# Reading a minibinder's interface with a bacterial acetyltransferase

The target is ribosomal-protein-alanine N-acetyltransferase from Hyphomicrobiales, possibly a single domain of it.

Target sequence: MTIQPAALEDLDAIEALEAAAFTGDRLSRRSLRSFVKAEHRPLIVARFGATVAGYALISKRRDGRTARIYSLAVDPAQGRRGVGRALLQGCERYARAHGCDALRLEVRYDNAAAIALYEKMGYRDFGRHERYYEDGATALRFEKRLAAGNEASPTGGR

Its site spans strands, loops and a helical stretch. It includes basic residues (Arg61, Arg68, Arg104, Arg141), aromatic ones (Phe35, Tyr70, Tyr132, Tyr133) and the acidic Asp25 and Glu134.

Starting design, a 66-residue minibinder: DPDDRAEKVMDALYHLMMKRRFRRLVRRYRGEALEAVLRYKLRKFGLDPPDEDIRAGREFLAAFYQ

Backbone model:
């Protein structure tokens, strides 16, 4: 399994995963294509050979030190193969490479599998948004502090 | 702190982006009209950021919806 920036040939697979994972708000093909072409490559995929098993979109404010996982979806047929963990590790590498010291996300309060994965990966609950989703569900907010030692400052700071 | 101020705007925008009504507004309005909408919505979150943060927010949203 490999984690790579998405390529244009991945767009059909990513759209299919979006449609399967989300019922209301989906990124358009135009937006997905734009993220594939973006110089910072914020859209990443997990692959088994030619098969896209999942994707994640990382977003951040220009010059911000906090990144956010905007979306992360795993093909249900590829479940329990470590795809979600590998995508999270890819998001963390992306955030460190772009000068971030924190990675945030929101998750539905009743998504026990995702919550368990985030907690196992060192994410901690730091809040919630009531009625965050269209159906009125609460989002839990999770954050992981990214180790500064993983990244020596460009100036060589400790 | 300008970074903390800007991150509060971003948190509010991520929350607003989950709402179908807000996404429709982002698609309908452009430029200063959209910035006026953003200022109004952010005030509902108790935020009154400077114009530069509003413009940055508008540009950020364009990547998702335009």
């Amino acid at each position: 399994m490999t984690i790579q920036p998405a390529a244009l040939e991945d767009l059909d697979a990513i759209e299919a995963l979006e449609a399967a994972a989300f019922t209301g708000d989906r990124l358009s093909r135009r937006s997905l294509r734009s993220f594939v072409k973006a110089e910072h490559r914020p859209l990443i995929v997990a692959r088994f050979g030619a098969t896209v098993a999942g994707y994640a979109l990382i977003s951040k404010r220009r010059d911000g030190r906090t990144a956010r996982i905007y979306s992360l979806a795993v093909d249900p047929a590829q479940g329990r193969r470590g795809v979600g963990r590998a995508l999270l590790q890819g998001c963390e590498r992306y955030a460190r490479a772009h000068g971030c010291d924190a990675l945030r996300l929101e998750v539905r309060y009743d998504n026990a599998a995702a919550i368990a994965l985030y907690e196992k990966m060192g994410y901690r609950d730091f809040g919630r948004h009531e009625r965050y989703y269209e159906d009125g569900a609460t989002a839990l907010r999770f954050e992981k502090r990214l180790a500064a030692g993983n990244e020596a400052s460009p100036t060589g700071g400790r | 702190d300008p970074d903390d101020r800007a991150e509060k705007v971003m948190d509010a925008l991520y929350h607003l982006m989950m709402k179908r009504r807000f996404r429709r507004l982002v698609r309908r309005y452009r430029g200063e009209a959209l910035e006026a909408v953003l200022r109004y919505k952010l005030r509902k979150f108790g935020l009154d950021p400077p114009d530069e943060d509003i413009r940055a927010g508008r540009e950020f949203l364009a990547a998702f919806y335009q």

Every structure and binding outcome here comes from computation, and none has been measured. Each variant is built on the best design so far, and its replacements are carried forward only where stated.

## R20V and A63V

Do R20V and A63V disrupt the binder's association with the target? Yes, predicted association is severely disrupted. Binder Arg20 and Ala63 only graze target Glu134 and Phe35, respectively, yet the variant has no reliable pose. Such light contacts do not explain the loss, though valine's poor fit in helices might.

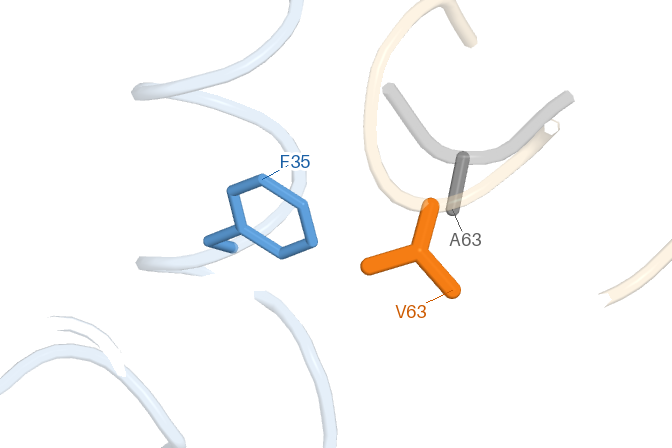
A63V overlaid on the earlier pose near target Phe35, with the old side chain gray, the new one orange and the target blue. The close-ups each come from a single predicted structure, whose polar contacts are dashed; the text follows the consensus of the predictions, so the two can differ.

## M17E and M18E

How do M17E and M18E affect this binder? It probably underperforms the best design so far by a wide margin. The methionines, in helix 1, rest against target Tyr70, Tyr132 and Tyr133. With glutamates, no convincing complex forms, plausibly because burying charge against these rings is costly.

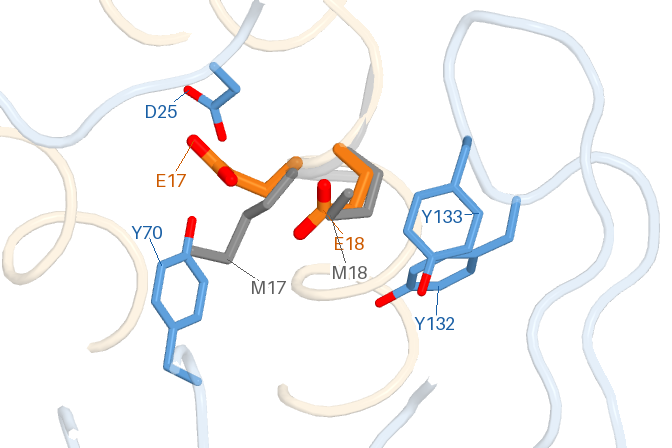
M17E and M18E overlaid on the earlier pose, with target Asp25, Tyr70, Tyr132 and Tyr133.

## Y14F and A63D

What verdict would you give Y14F with A63D? Unfavourable; predicted binding goes down. Binder Phe14 still lies against target Arg68 and Tyr70 but, lacking a hydroxyl, loses the hydrogen bond to Ser59. Binder Asp63 gives up a faint contact with target Phe35. Either replacement could be responsible.

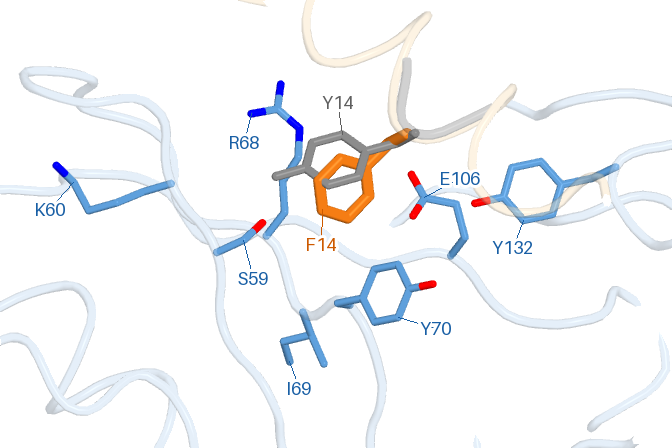
Y14F among target Ser59, Arg68 and Tyr70.

## K19Y

Is the K19Y variant a stronger binder than the best design so far? No, it is predicted to be much weaker. Lys19, in a binder loop, hydrogen-bonds to the backbone of target Arg131. Tyrosine leaves the binder's placement uncertain, perhaps because a rigid ring cannot follow lysine's flexible path.

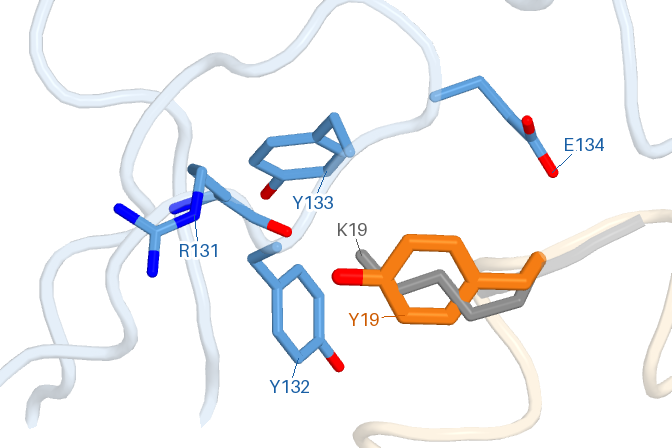
K19Y overlaid on the earlier pose, beside target Arg131 through Glu134.

## E7H and H15L

Do E7H and H15L disrupt association? Yes, modelled association suffers greatly. Binder Glu7 forms a salt bridge with target Arg61, while binder His15 leans on target His129 and Tyr132. The variant finds no dependable pose. Losing the acid is a likely cause, though the replacements are not tested separately.

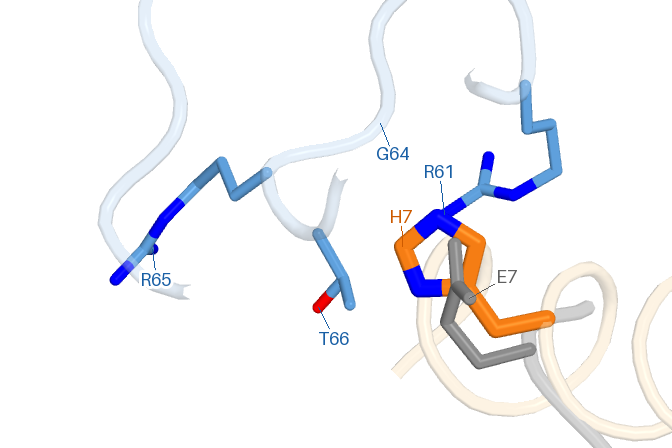
E7H overlaid on the earlier pose, near target Arg61 and Thr66.

## D11R and Y14W

How does the binder fare with D11R and Y14W? It probably underperforms the best design so far. Binder Asp11 pairs with target Arg104 and Arg141, whereas the new arginine reaches target Glu106, His129 and Tyr132 but brings like charge near Arg141. Binder Trp14 lies against target Leu27, Leu57 and Tyr70, without the Ser59 hydrogen bond. The pose shifts, and binder Glu7 leaves target Arg61 for Arg104 and Arg141, suggesting that these arginines prefer an acidic partner.

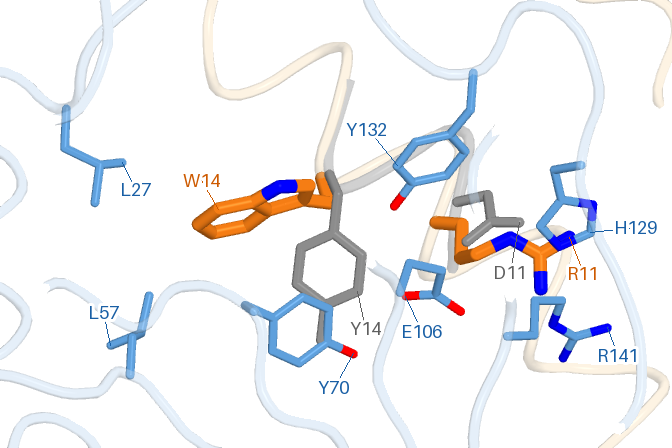
D11R and Y14W, with the old binder overlaid on the new pose, near target Leu27, Tyr70, His129 and Arg141.

## R23A

What is your verdict on R23A? Unfavourable; computed binding drops sharply. Binder Arg23, in helix 2, lies along target Asp25 and forms a salt bridge with it. Alanine is too short to do either, which may be why no reliable pose emerges.

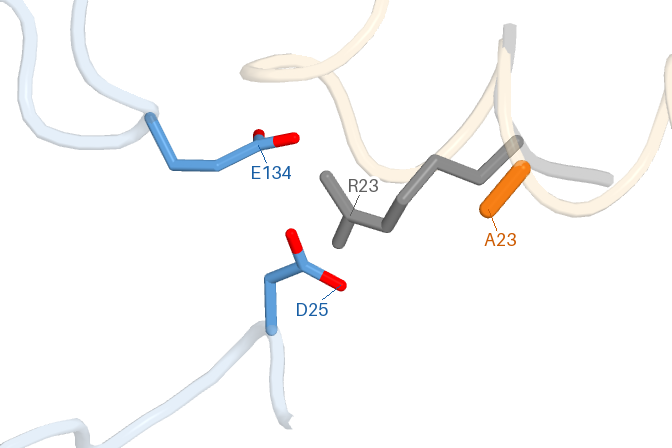
R23A overlaid on the earlier pose, with target Asp25 and Glu134.

## Y14H

Is the Y14H variant a stronger binder? Yes, it is predicted to be stronger, and Y14H is carried forward. Binder His14 keeps the hydrogen bond to target Ser59 and the contact with Arg68, leaves Tyr70, and adds a backbone hydrogen bond with Tyr132. Elsewhere, binder Glu7 gains a backbone hydrogen bond with target Arg68, and binder Phe64 reaches target Leu57. The smaller polar ring may let the helices settle more snugly.

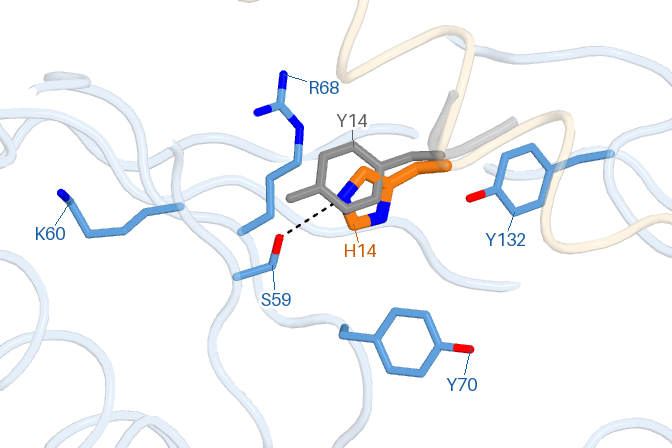
Y14H among target Ser59, Arg68, Tyr70 and Tyr132.

## M10A and M18V

Do M10A and M18V disrupt association? Yes, the predicted disruption is large. Binder Ala10 still meets target Arg61, but binder Val18 keeps target Tyr132 while losing Tyr133. The hydrogen bond from binder His14 to target Ser59 also disappears. Shorter side chains may fill this surface less well.

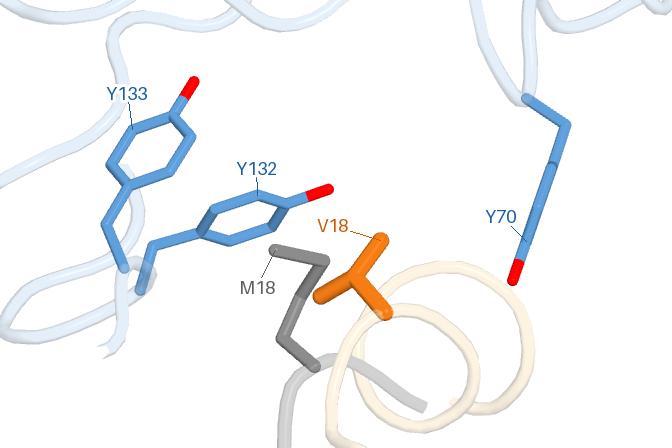
M18V beside target Tyr70, Tyr132 and Tyr133.

## H15I

How does H15I compare with the best design so far? It probably underperforms. Binder Ile15 touches target His129 and Tyr132 just as histidine does, so the contacts leave the decline unexplained.

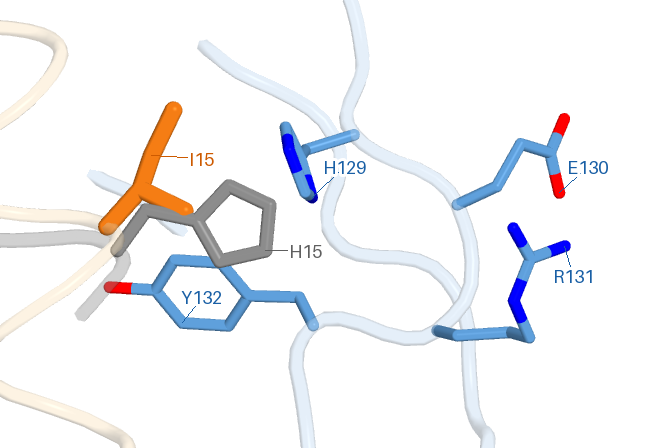
H15I beside target His129 and Tyr132.

## E7F

What verdict would you give E7F? Unfavourable; expected binding falls steeply. Binder Glu7 now forms salt bridges with target Arg61 and Arg68. Phenylalanine cannot balance their charge, and the binder can no longer be placed with confidence. This lone replacement suggests that the acid matters.

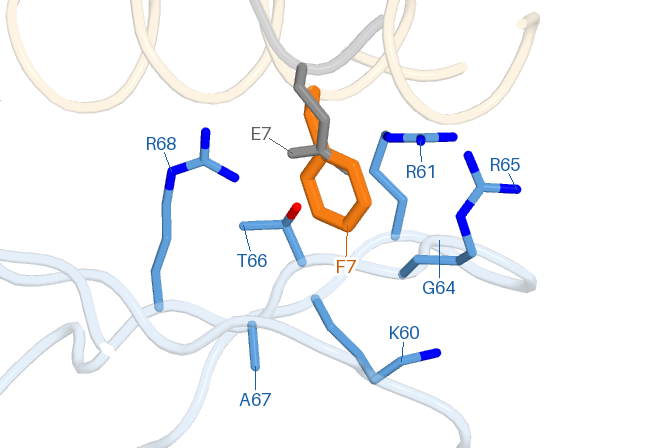
E7F overlaid on the earlier pose, among target Arg61, Thr66 and Arg68.

## A63H and F64L

Do A63H and F64L make a stronger binder? No, a far weaker one is predicted. In helix 4, binder Ala63 sits against target Phe35, and binder Phe64 nestles among target Leu27, Phe35, Leu57 and Tyr70. The variant's pose is uncertain. Histidine may crowd its spot, or leucine may underfill the hydrophobic pocket.

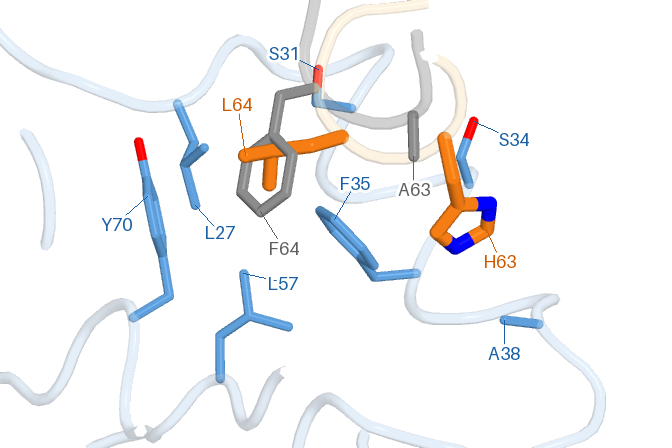
A63H and F64L near target Leu27, Phe35, Leu57 and Tyr70.

## A6Q and Q66E

Do A6Q and Q66E disrupt association? Yes, computed association is badly disrupted. Binder Gln6 adds a hydrogen bond to target Arg61, but binder Glu66 loses the backbone hydrogen bond with target Arg30. Binder His14 also trades target Ser59 for Glu106, and binder Met18 slips off target Tyr133. The new contacts apparently fail to repay those lost.

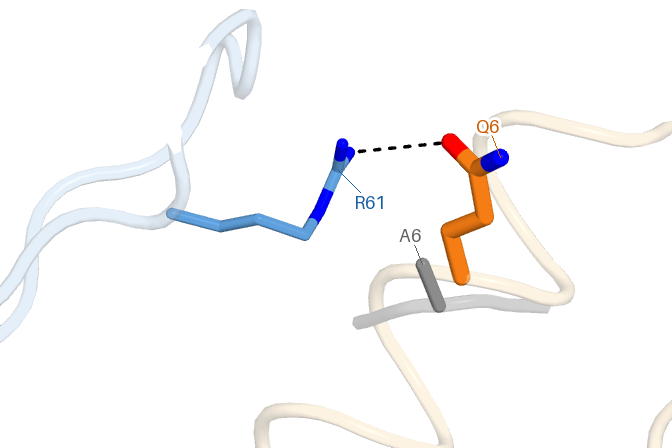
A6Q beside target Arg61.

## A6L and A63I

How do A6L and A63I affect the binder? It probably falls far below the best design so far. Binder Ala6 and Ala63 fit against target Arg61 and Phe35, respectively. Enlarging both leaves no credible pose, suggesting little spare room at one or both positions.

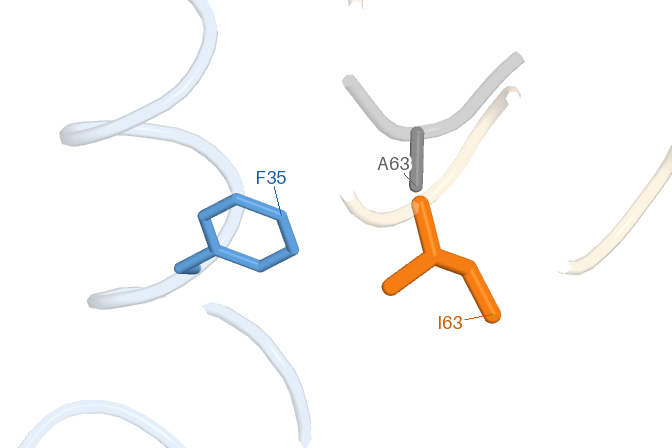
A63I overlaid on the earlier pose, beside target Phe35.

## M17L and F64Y

What is your verdict on M17L with F64Y? Unfavourable; modelled binding goes down. Binder Leu17 preserves the contact with target Tyr70. Binder Tyr64 keeps target Phe35 but leaves Leu27, Leu57 and Tyr70 for Pro42, Ser59 and a hydrogen bond to the Ile58 backbone. Its hydroxyl may draw the ring out of the pocket, though M17L could contribute.

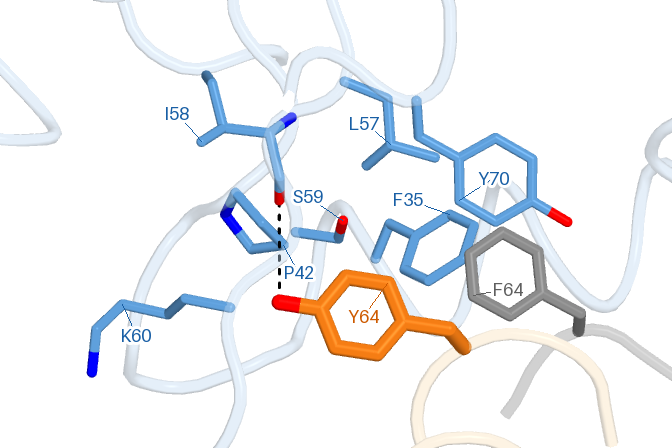
F64Y among target Phe35, Pro42, Ile58 and Ser59.

## D3E and H15R

Is the variant with D3E and H15R a stronger binder? Yes, stronger binding is predicted, and both replacements are kept. Binder Glu3 retains the salt bridge with target Arg61 and, being longer, also touches Arg65 and hydrogen-bonds to its backbone. Binder Arg15 keeps histidine's contacts with target His129 and Tyr132. The added reach is a plausible explanation, but neither replacement can be credited alone.

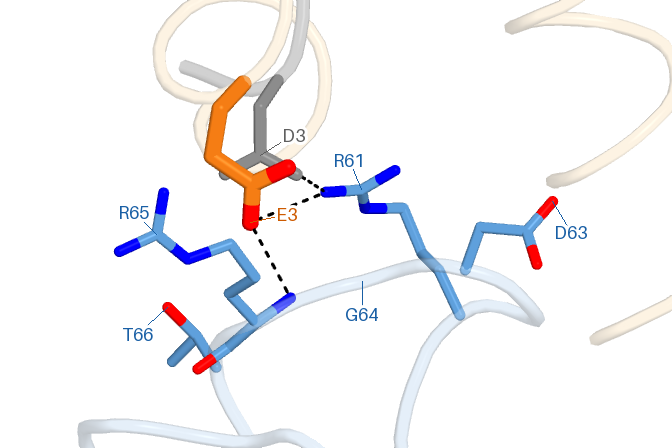
D3E near target Arg61 and Arg65.

## E7G and K19R

Do E7G and K19R disrupt association? Yes, severe disruption is expected. Binder Lys19 now only brushes target Glu134, whereas binder Glu7 pairs with target Arg61 and Arg68. No trustworthy pose remains. Glycine removes the charge and can loosen a helix, making it the likelier cause.

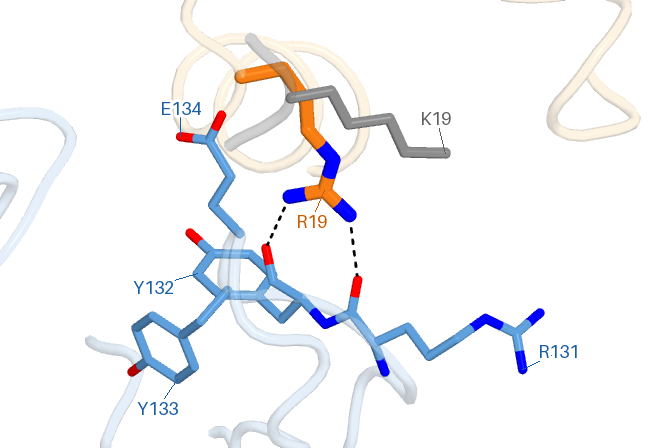
K19R beside target Arg131 through Glu134.

## E7I and D11L

How does the binder fare with E7I and D11L? It probably trails the best design so far by a long way. Between them, binder Glu7 and Asp11 engage target Arg61, Arg68, Arg104 and Arg141. Hydrophobic replacements yield no convincing complex, presumably because they cannot sustain this charged network.

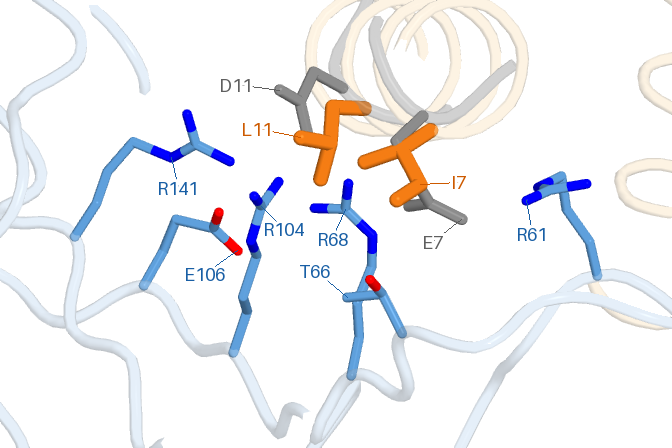
E7I and D11L overlaid on the earlier pose, among target Arg61, Arg68, Arg104 and Arg141.

## R23H and A56E

What verdict would you give R23H with A56E? Favourable; predicted binding goes up, and both are kept. Binder His23 stays against target Asp25 but forfeits salt bridges with Asp25 and Glu134. Binder Glu56 forms a salt bridge with target Arg61, where alanine has no lasting contact. Binder Lys19 gains hydrogen bonds to the backbones of target Tyr132 and Tyr133, while binder Glu59 loses its pairing with target Arg62. The new acid may outweigh the losses, though its effect is not isolated.

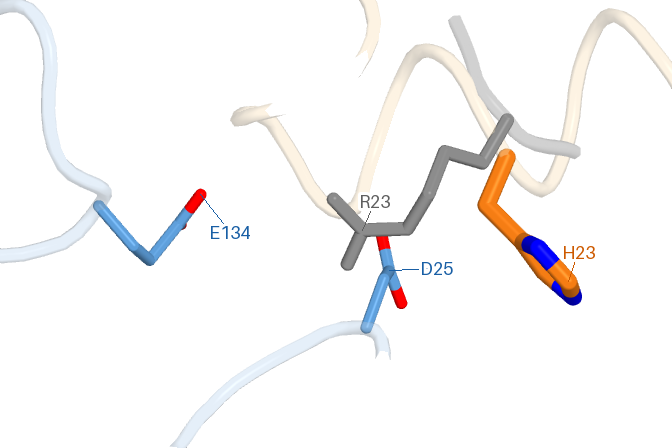
R23H near target Asp25 and Glu134.

## What this target wants from a binder

The best design overall combines D3E, Y14H, H15R, R23H and A56E. It is predicted to bind far better than the start, with a confidently modelled interface.

Final sequence: DPEDRAEKVMDALHRLMMKRRFHRLVRRYRGEALEAVLRYKLRKFGLDPPDEDIREGREFLAAFYQ

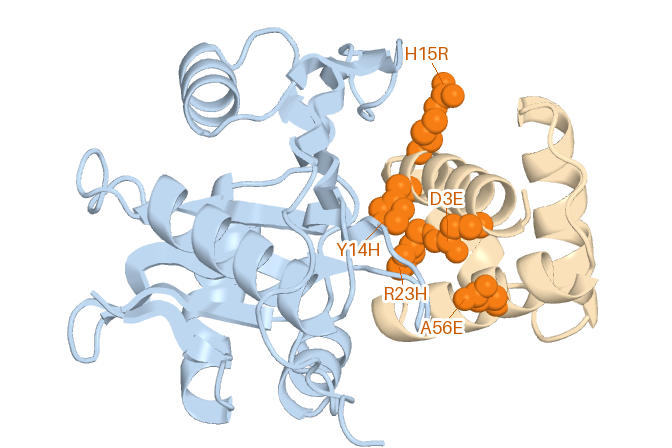
The final complex, with the target pale blue, the binder pale orange and side chains that differ from the start as orange spheres.

The predictions favour acids facing the target's arginines, at binder positions 3, 7, 11 and 56, with the clearest evidence for Glu7. Along binder helix 1, they favour histidine at 14, hydrogen-bonded to target Ser59, arginine or histidine at 15, and methionines at 10, 17 and 18 to cover target Arg61 and the tyrosines.

Beyond that helix, the preferred binder has a flexible lysine at 19, a side chain at 23 long enough to reach target Asp25, and phenylalanine at 64 in the hydrophobic pocket. Alanine appears safest at binder positions 6 and 63, although these, like many others, change only in pairs.

The predictions disfavour removing the binder's acids at 7 and 11, putting acids at 17 and 18, and placing branched hydrophobic residues at 15. They also suggest avoiding a new hydrogen bond that comes at the cost of established packing.